Biochemist: The target is a calponin-homology domain of human spectrin beta chain, non-erythrocytic 2. The site spans several helices and a loop, and the binder is an antibody Fv.

Target sequence: AVQKKTFTKWVNSHLARVTCRVGDLYSDLRDGRNLLRLLEVLSGEILPKPTKGRMRIHCLENVDKALQFLKEQKVHLENMGSHDIVDGNHRLTLGLVWTIILRFQ

Starting binder: VH: QVQLVQSGAEVKKPGASVKVSCKASGYTFTRYIMNWMRQAPGQGLEWMGWIMTLFSLKTYADKFQGRVTFTLDTSISTAYMELSRLRSDDTAVYYCARSVNVDVIYFDYWGQGTLVTVSS VL: DVVMTQSPLSLPVTLGQPASISCRSSQSVTDSSGRSYLHWYLQKPGQSPQLLIYLASKRASGVPDRFSGSGSGTDFTLKISRVEAEDVGVYYCMQDFQEPPTFGQGTKLEIK

Structure prediction before any mutation:
């Protein structure tokens, strides 16, 4: 709970530059769009455009784009997959954000 | 060359407090999480909680909530655990140990342990 | 809290022979994707614990391949294919699926 609040503030401090905001960390990263935006802001690189739509397969595609980018940045992601984030898994969503913090902080 | 060096053994009376230090070297202190465990004589290991050093975020195991305090001095890469209102059943070896991730918690390096003896 | 029960509590073994340690949890420590949040430590005499196996089956850095872990759900096993003198000590399993992380009571491995 305390981790969720702190990680959310960190994410939003970076997303503010692109006028985006996460309200609930566990639900608002599920569609992958905010993840892609965050990674573009943090890296300064252009990531694949988000797939439009709100169905599960669209969310999986977007999260997969984000995770693939992190693998290319040599971030270890051995304990999680796209479905974990799309399903809003609390533990693995926090783990992903922590890993991003460590890579880009 | 990762090393966690703890303060020396302590003998305390019931009702007192003890503060154990854990000095880290060989790695970037703020990129890891510091955990505290204890091991009473003839008993197994017991997790007391953790502190995320980057944000100074503390989580205490329910059993110790209200009696334990974790603090940091990042200028000397040192974590502290203070346990108050000591009882005889607090006699144990206290360990610091680091972990990396928040989604999988396991302890890759441990301090040497600090024996705290509580006797009247 | 999740209770971790190890067996045997005492394990005398002849040098060069295999050893097997069981760890059972009071409830599943495996998530819906099949990941098991079960870890093994060795505490050699006079030393602090050291990590052997994490996530049920993955060896920590520097751990010899004679150590292997397996299992899922509530039943887990640590195996040593050929016991060496340096393997003496107390082995602990630990789960971190449910807070707080909890340890088994330990298995003391001795050379007979």
């Amino acid at each position: 709970a305390v981790q969720k609040k702190t990680f959310t503030k960190w994410v939003n401090s970076h997303l503010a530059r692109v006028t985006c905001r996460v309200g609930d960390l566990y639900s608002d990263l599920r569609d992958g769009r905010n993840l892609l935006r965050l990674l573009e802001v943090l890296s300064g690189e252009i990531l694949p455009k988000p797939t439009k739509g709100r169905m599960r397969i669209h969310c999986l595609e977007n999260v997969d784009k984000a995770l693939q980018f992190l693998k290319e940045q040599k971030v270890h992601l051995e304990n999680m997959g796209s479905h974990d984030i799309v399903d809003g898994n609390h533990r693995l969503t926090l783990g992903l954000v922590w890993t991003i913090i460590l890579r880009f902080q | 060359q990762v090393q966690l060096v703890q303060s020396g053994a302590e003998v305390k009376k019931p009702g007192a407090s003890v503060k154990v230090s854990c000095k880290a070297s060989g790695y970037t202190f703020t990129r890891y999480i510091m955990n505290w465990m204890r091991q009473a004589p003839g008993q197994g290991l017991e997790w007391m909680g953790w502190i995320m050093t980057l944000f100074s975020l503390k989580t205490y195991a329910d059993k110790f909530q209200g009696r334990v305090t974790f603090t940091l001095d990042t200028s000397i890469s040192t974590a502290y655990m203070e346990l108050s209102r000591l009882r005889s059943d607090d006699t144990a070896v206290y360990y610091c140990a680091r972990s990396v991730n928040v989604d999988v918690i396991y302890f890759d390096y441990w301090g040497q342990g600090t024996l705290v003896t509580v006797s009247s | 809290d999740v209770v971790m029960t190890q067996s045997p509590l005492s394990l005398p073994v002849t040098l060069g022979q295999p050893a097997s340690i069981s760890c059972r949890s009071s409830q599943s420590v495996t998530d819906s994707s099949g990941r098991s949040y079960l870890h093994w430590y060795l505490q050699k005499p006079g030393q602090s614990p050291q990590l052997l196996i994490y996530l049920a089956s993955k060896r920590a850095s520097g751990v010899p391949d004679r150590f292997s872990g397996s299992g899922s759900g509530t039943d887990f096993t640590l195996k040593i294919s050929r016991v060496e003198a340096e393997d003496v000590g107390v082995y602990y399993c630990m789960q971190d699926f449910q807070e707080p992380p909890t340890f088994g009571q330990g298995t003391k491995l001795e050379i007979k």

How should I read the results?

Structural biologist: Every structure and outcome here is computed, with no measurement behind it. Binder residues are marked HC or LC, for heavy or light chain, and unmarked residues are the target's. Numbering runs sequentially along each chain.

Biochemist: In what direction, if any, would HC arginine 31 to valine with HC phenylalanine 55 to isoleucine move binding?

Structural biologist: HC Arg31 rests against Leu102 and hydrogen-bonds to its backbone, while HC Phe55 nestles among Thr6, Phe7, Trp98 and Ile101. Predicted binding moves sharply downward. The variant cannot be placed reliably, so its contacts are unknown. Shrinking both side chains may remove important anchors.

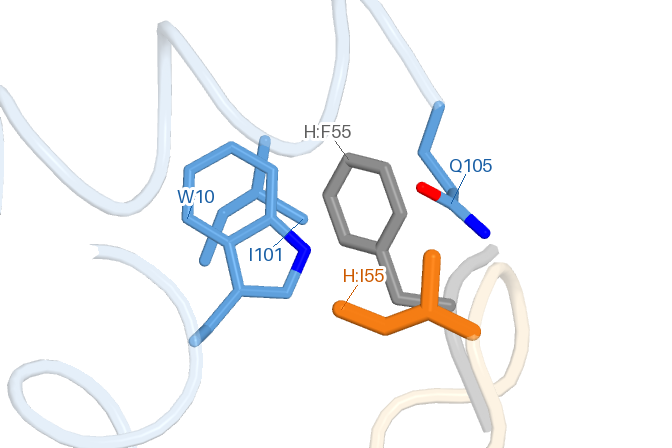
HC phenylalanine 55 to isoleucine near Trp10, Ile101 and Gln105, with the old binder laid onto the new pose, the old side chain gray, the new orange and the target's residues blue. These views use one predicted model apiece and draw its polar contacts as dashes; the text goes by what most predictions agree on, which may be fewer bonds.

Biochemist: Is the starting binder improved by HC arginine 31 to leucine and HC valine 104 to glutamine?

Structural biologist: The original residues touch Leu102 and Asn79, respectively. It appears not; modelled binding worsens. HC Leu31 still meets Leu102 but cannot make the hydrogen bond, and HC Gln104 only grazes the target. That lost bond may contribute, though several others also rearrange.

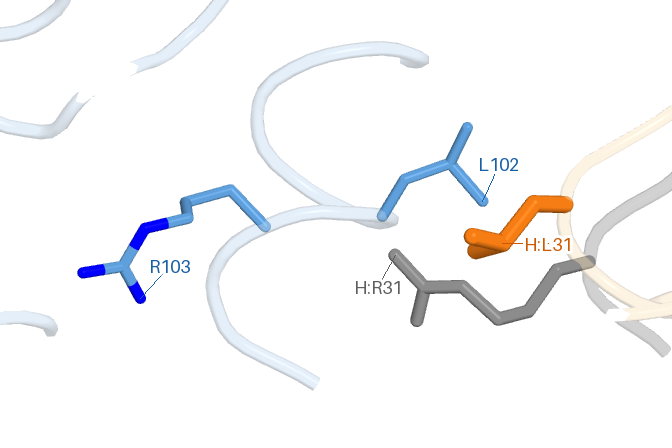
HC arginine 31 to leucine, beside Leu102 and Arg103.

Biochemist: Imagine HC valine 100 to glutamate, HC aspartate 103 to alanine and LC serine 33 to arginine. How would affinity compare?

Structural biologist: HC Val100 makes a backbone hydrogen bond with Trp98. HC Asp103 bonds to Asn79 and Arg91 and touches Leu92 and Gly95, while LC Ser33 bonds to His83. Predicted affinity is slightly higher, making this the best design so far. HC Glu100 and HC Ala103 keep the backbone bonds to Trp98 and Arg91. LC Arg33 both bonds to His83 and lies against it, perhaps offsetting the alanine's reduced contact.

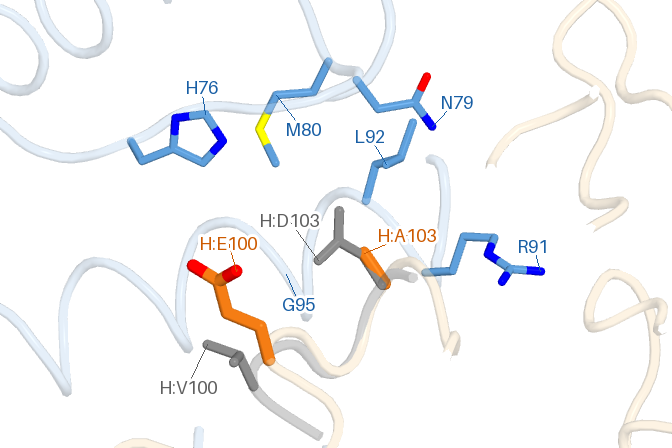
HC aspartate 103 to alanine and HC valine 100 to glutamate, with Asn79, Arg91, Leu92 and Gly95.

Biochemist: How do HC leucine 57 to valine, LC arginine 33 to asparagine and LC proline 101 to leucine change that design's affinity?

Structural biologist: HC Leu57 covers Val2, Gln3 and Thr6, LC Arg33 holds His83, and LC Pro101 has no lasting contact. They probably lower it, by the prediction. HC Val57 misses Gln3, LC Asn33 switches to Asp84, and HC Arg31 loses its bond to Leu102. These losses may add up, but no single change can be blamed.

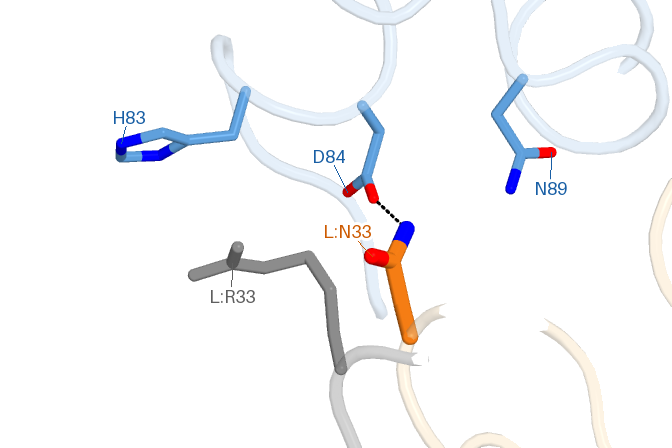
LC arginine 33 to asparagine, near His83, Asp84 and Asn89.

Biochemist: Which way would HC alanine 103 to glutamate with LC lysine 58 to asparagine move binding?

Structural biologist: HC Ala103 touches Leu92 and has a backbone bond with Arg91, and LC Lys58 brushes Glu78. Computed binding stays put. HC Glu103 keeps that bond and adds contact with Arg91 and Gly95, while LC Asn58 is disengaged. The backbone bond may matter more here than the side chain.

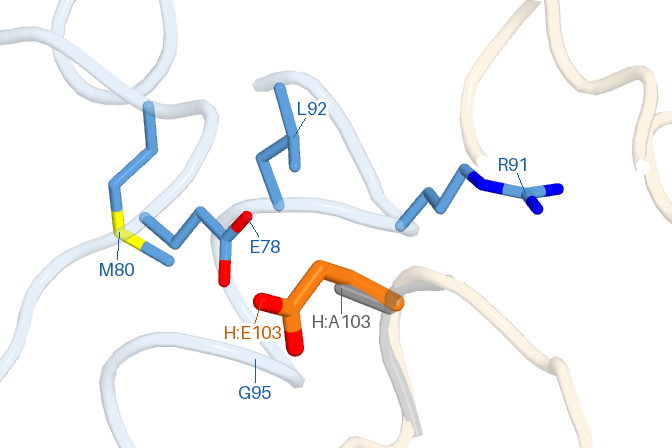
HC alanine 103 to glutamate, with Glu78, Arg91, Leu92 and Gly95.

Biochemist: Is the binder improved by HC leucine 57 to valine, HC valine 104 to serine and LC arginine 33 to aspartate?

Structural biologist: The leucine meets Val2, Gln3 and Thr6, the valine skims Asn79 and Arg91, and the arginine holds His83. Apparently not; predicted binding worsens. HC Val57 retains only Val2, and HC Ser104 hardly reaches Arg91. LC Asp33 still bonds to His83 but puts a negative charge beside Asp84, so repulsion is a plausible contributor.

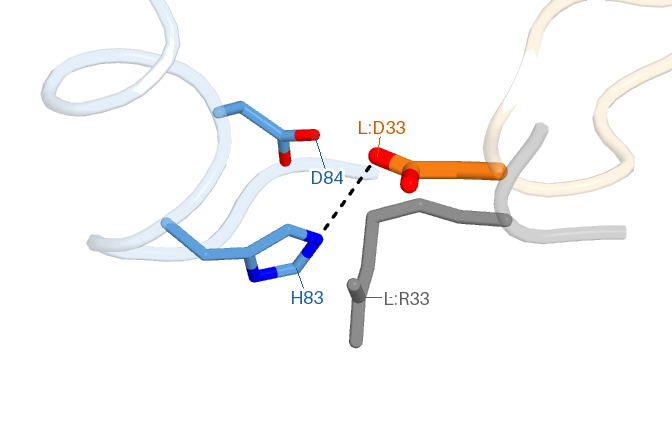
LC arginine 33 to aspartate, beside His83 and Asp84.

Biochemist: Suppose the only differences are HC threonine 53 to isoleucine, HC glutamate 100 to lysine and LC arginine 33 to asparagine. How would affinity compare?

Structural biologist: HC Thr53 has no stable contact, HC Glu100 bonds to Trp98, and LC Arg33 to His83. Expected affinity is comparable. HC Ile53 stays uninvolved and LC Asn33 bonds to Asp84. HC Lys100 keeps the Trp98 bond, which uses backbone and so may tolerate the reversed charge.

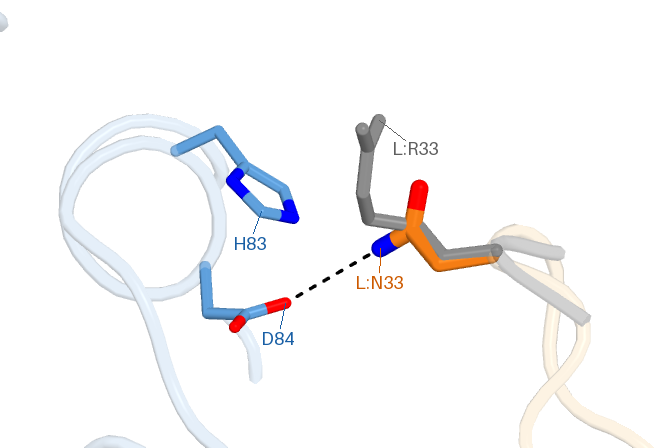
LC arginine 33 to asparagine, with His83 and Asp84.

Biochemist: How do HC leucine 57 to valine and HC lysine 58 to proline change affinity?

Structural biologist: The leucine lies across Val2, Gln3 and Thr6, and the lysine has no regular target partner. Predicted affinity rises, and this becomes the best design so far. HC Val57 only grazes the target and HC Pro58 stays clear, but HC Ile33 and HC Asn101 now meet Trp98, and HC Val102 meets Phe7. Proline may stiffen the loop favorably. The same contacts appear in the variant with LC Asp33, so they alone do not ensure a gain.

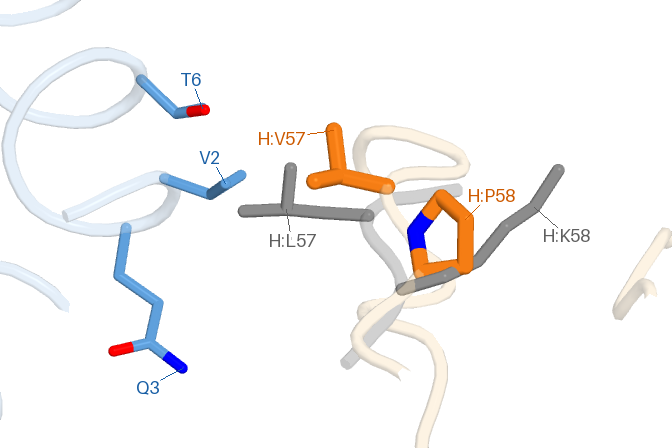
HC leucine 57 to valine and HC lysine 58 to proline, near Val2, Gln3 and Thr6.

Biochemist: From there, where would HC valine 104 to threonine, LC arginine 33 to asparagine and LC glutamate 99 to threonine move binding?

Structural biologist: HC Val104 skims Asn79 and Arg91, and LC Glu99 is unengaged. LC Arg33 now forms salt bridges with Asp84 and Asp87 and lies against His83, although the positive Arg56 is close. Modelled binding moves downward. Neither threonine adds contact, and LC Asn33 offers just a hydrogen bond to Asp84. Losing the salt bridges probably matters, as may the loss of HC Arg31's bond to Leu102.

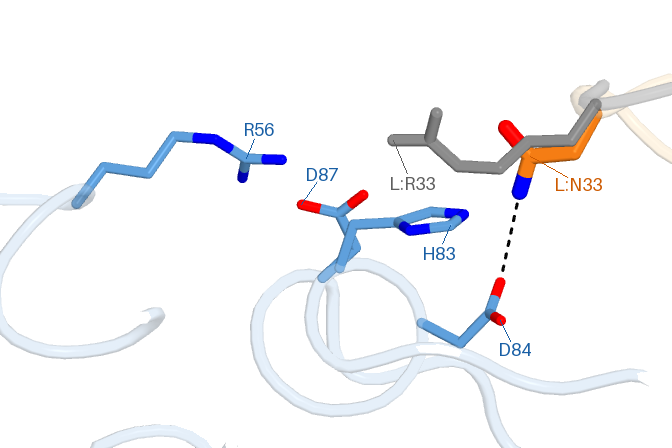
LC arginine 33 to asparagine, among Arg56, His83, Asp84 and Asp87.

Biochemist: Do HC asparagine 101 to serine and LC tyrosine 54 to arginine improve the binder?

Structural biologist: HC Asn101 touches Trp98 and bonds to Thr99, while LC Tyr54, in the framework, brushes Glu78. It appears not; predicted binding is about the same. HC Ser101 scarcely reaches Trp98, whereas LC Arg54 gains a salt bridge with Glu78. The loss and gain may cancel.

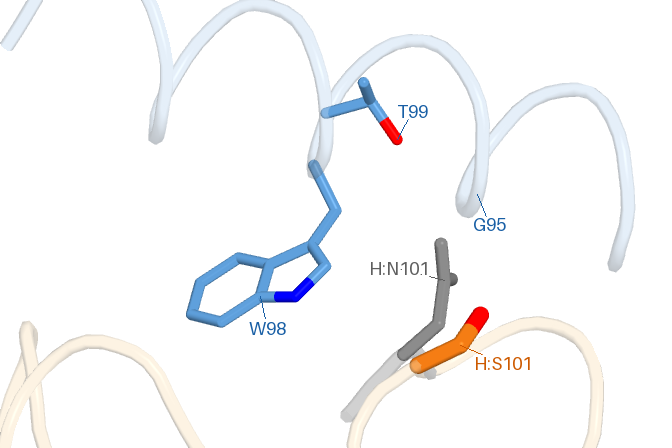
HC asparagine 101 to serine, near Gly95, Trp98 and Thr99.

Biochemist: Picture a variant with HC arginine 31 to tryptophan and HC tryptophan 50 to threonine. How would its affinity compare?

Structural biologist: HC Arg31 bonds to the Leu102 backbone, and HC Trp50 lightly touches Gln3. Computed affinity is lower than for the best design so far. HC Trp31 leans on Leu102 without the bond, HC Thr50 makes no lasting contact, and HC Phe55 loses Trp98. Bulk may be a poor substitute for that bond, or removing HC Trp50 may unsettle the neighboring loop.

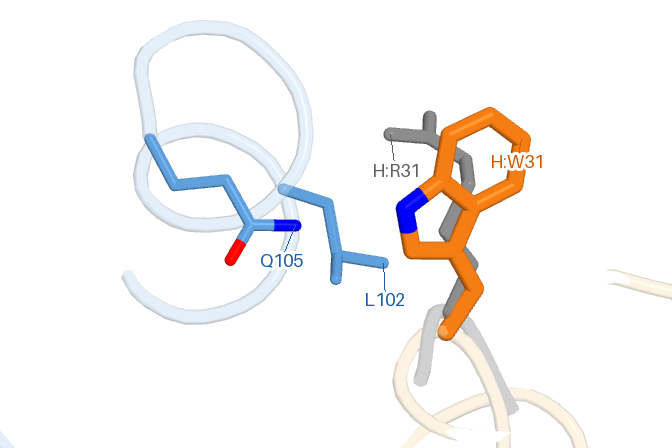
HC arginine 31 to tryptophan, beside Leu102 and Gln105.

Biochemist: What do HC glutamate 100 to valine and LC arginine 33 to glycine do to affinity?

Structural biologist: The glutamate has its backbone bond with Trp98, and the arginine engages His83, Asp84 and Asp87. They are predicted to lower it. HC Val100 only skims Trp98, and LC Gly33 has no side chain to reach the aspartates. Lost charge pairing is a likely cause, though heavy-chain contacts with Phe7 and Leu102 also suffer.

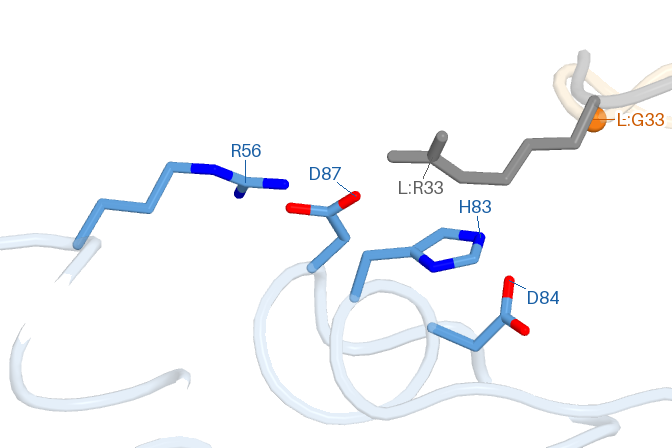
LC arginine 33 to glycine, with Arg56, His83, Asp84 and Asp87.

Biochemist: In what direction, if any, would HC threonine 53 to valine with LC alanine 56 to glycine move binding?

Structural biologist: Neither original residue touches the target consistently. Predicted binding moves upward, and this is now the best design so far. The replacements make no steady contact either, so the contacts do not explain the gain.

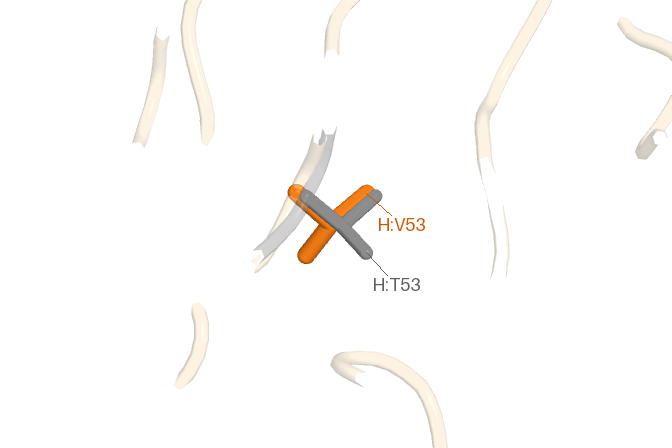
HC threonine 53 to valine, with no target residue close enough to draw.

Biochemist: Is that design improved by HC valine 102 to proline and HC valine 104 to serine?

Structural biologist: HC Val102 sits against Phe7, Leu94 and Trp98, while HC Val104 grazes Asn79 and Arg91. Seemingly not; modelled binding hardly shifts. HC Pro102 loses Leu94 but keeps both aromatic partners, which may be enough, and HC Ser104 remains peripheral.

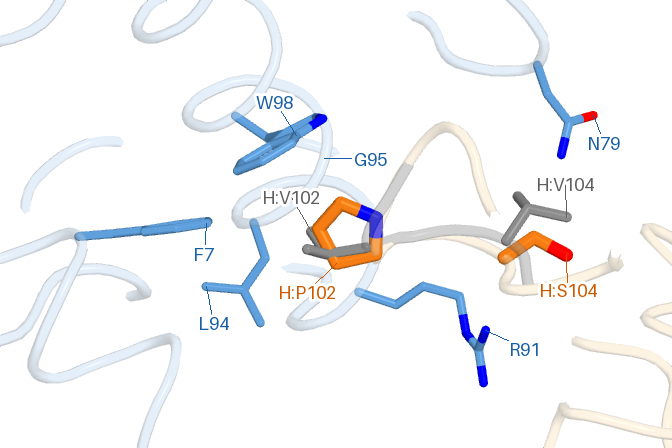
HC valine 102 to proline and HC valine 104 to serine, with Phe7, Asn79, Arg91, Leu94 and Trp98.

Biochemist: Imagine instead HC methionine 52 to glutamine and LC arginine 33 to histidine. How would affinity compare?

Structural biologist: HC Met52 lies along Gln3, Thr6 and Phe7, and LC Arg33 engages His83 and both aspartates. Expected affinity is lower. HC Gln52 shifts to Trp98, and LC His33 keeps His83 without the salt bridges. Histidine is mostly uncharged and glutamine is polar for such a greasy patch, so either could be responsible.

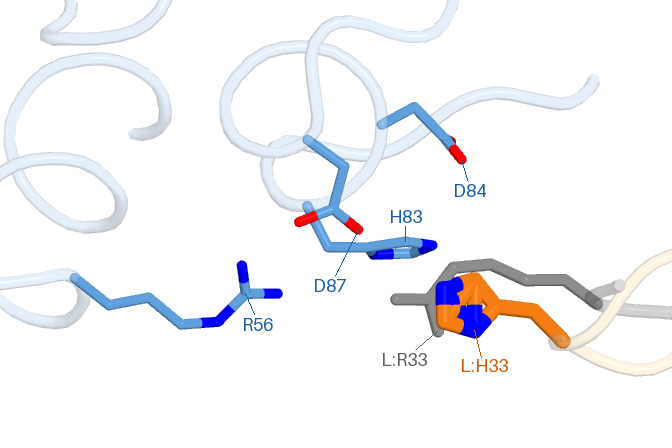
LC arginine 33 to histidine, near Arg56, His83, Asp84 and Asp87.

Biochemist: How do HC isoleucine 33 to leucine and LC arginine 35 to glutamine change affinity?

Structural biologist: HC Ile33 touches Trp98, while LC Arg35 rests on Asn79 and pairs with Asp84. They probably lower it, as modelled. HC Leu33 retains Trp98, and LC Gln35 bonds to Asn79 but forms no salt bridge. LC Arg33 also lets go of His83 and Asp87, suggesting that the charged network is disrupted.

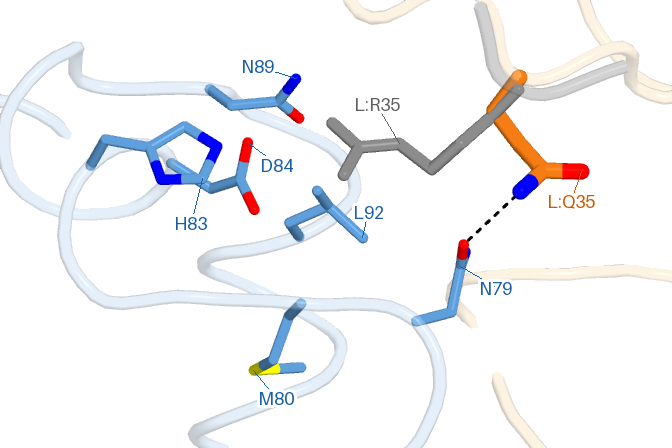
LC arginine 35 to glutamine, with Asn79, His83, Asp84 and Leu92.

Biochemist: Which way would HC methionine 52 to isoleucine and HC serine 56 to glycine move binding?

Structural biologist: The methionine contacts Gln3, Thr6 and Phe7, and the serine has no steady partner. Predicted binding stays about level. HC Ile52 meets Gln3, Phe7 and Trp98, while HC Gly56 remains unengaged. Another hydrophobic side chain seems able to do the methionine's job.

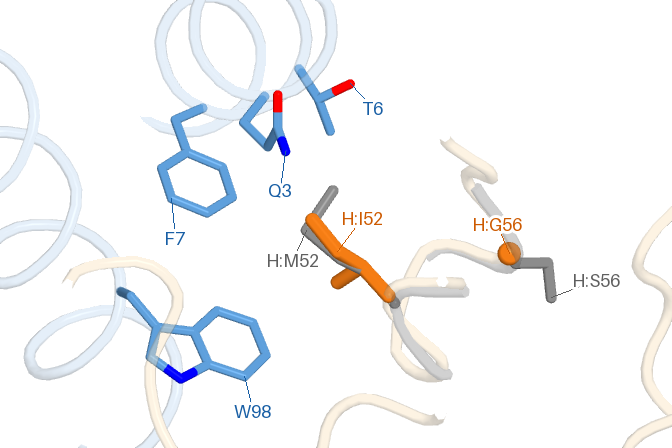
HC methionine 52 to isoleucine and HC serine 56 to glycine, near Gln3, Thr6, Phe7 and Trp98.

Biochemist: Which design is best overall?

Structural biologist: Its HC carries threonine 53 to valine, leucine 57 to valine, lysine 58 to proline, valine 100 to glutamate and aspartate 103 to alanine. Its LC carries serine 33 to arginine and alanine 56 to glycine. Its predicted binding is far better than the starting binder's, with a confidently modelled interface.

Final binder: VH: QVQLVQSGAEVKKPGASVKVSCKASGYTFTRYIMNWMRQAPGQGLEWMGWIMVLFSVPTYADKFQGRVTFTLDTSISTAYMELSRLRSDDTAVYYCARSENVAVIYFDYWGQGTLVTVSS VL: DVVMTQSPLSLPVTLGQPASISCRSSQSVTDSRGRSYLHWYLQKPGQSPQLLIYLGSKRASGVPDRFSGSGSGTDFTLKISRVEAEDVGVYYCMQDFQEPPTFGQGTKLEIK

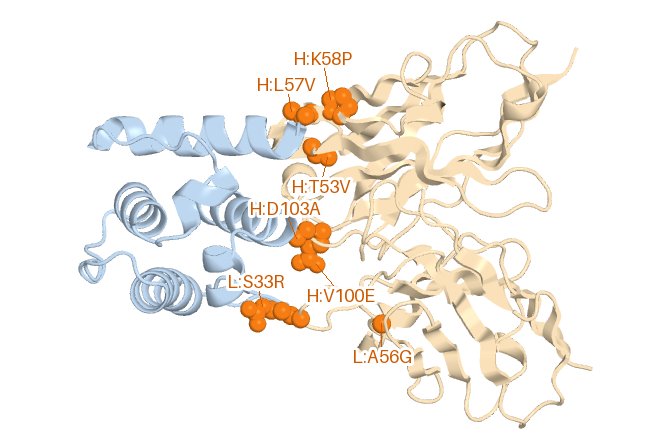
The whole final complex, with the target pale blue, the binder pale orange and side chains that differ from the start as orange spheres.

Biochemist: So what does this target want from a binder?

Structural biologist: The predictions favor hydrophobic side chains over the patch around Phe7 and Trp98, supplied by HC Ile33, HC Met52, HC Val102 and the aromatic HC Phe55. At its edge, they favor HC Arg31, which can hydrogen-bond to the Leu102 backbone.

They also favor complementary charges: LC Arg33 and LC Arg35 at the acidic patch of Asp84 and Asp87, LC Lys58 by Glu78, and LC Asp96 by Arg91. HC positions 100 and 103 make backbone bonds and appear to accept varied side chains.

They argue against acidic or neutral replacements for those light-chain arginines once the salt bridges form, against hydrophobic replacements for HC Arg31, and against shrinking HC Phe55 or making HC position 52 polar. Because every variant combines changes, each of these preferences remains an inference.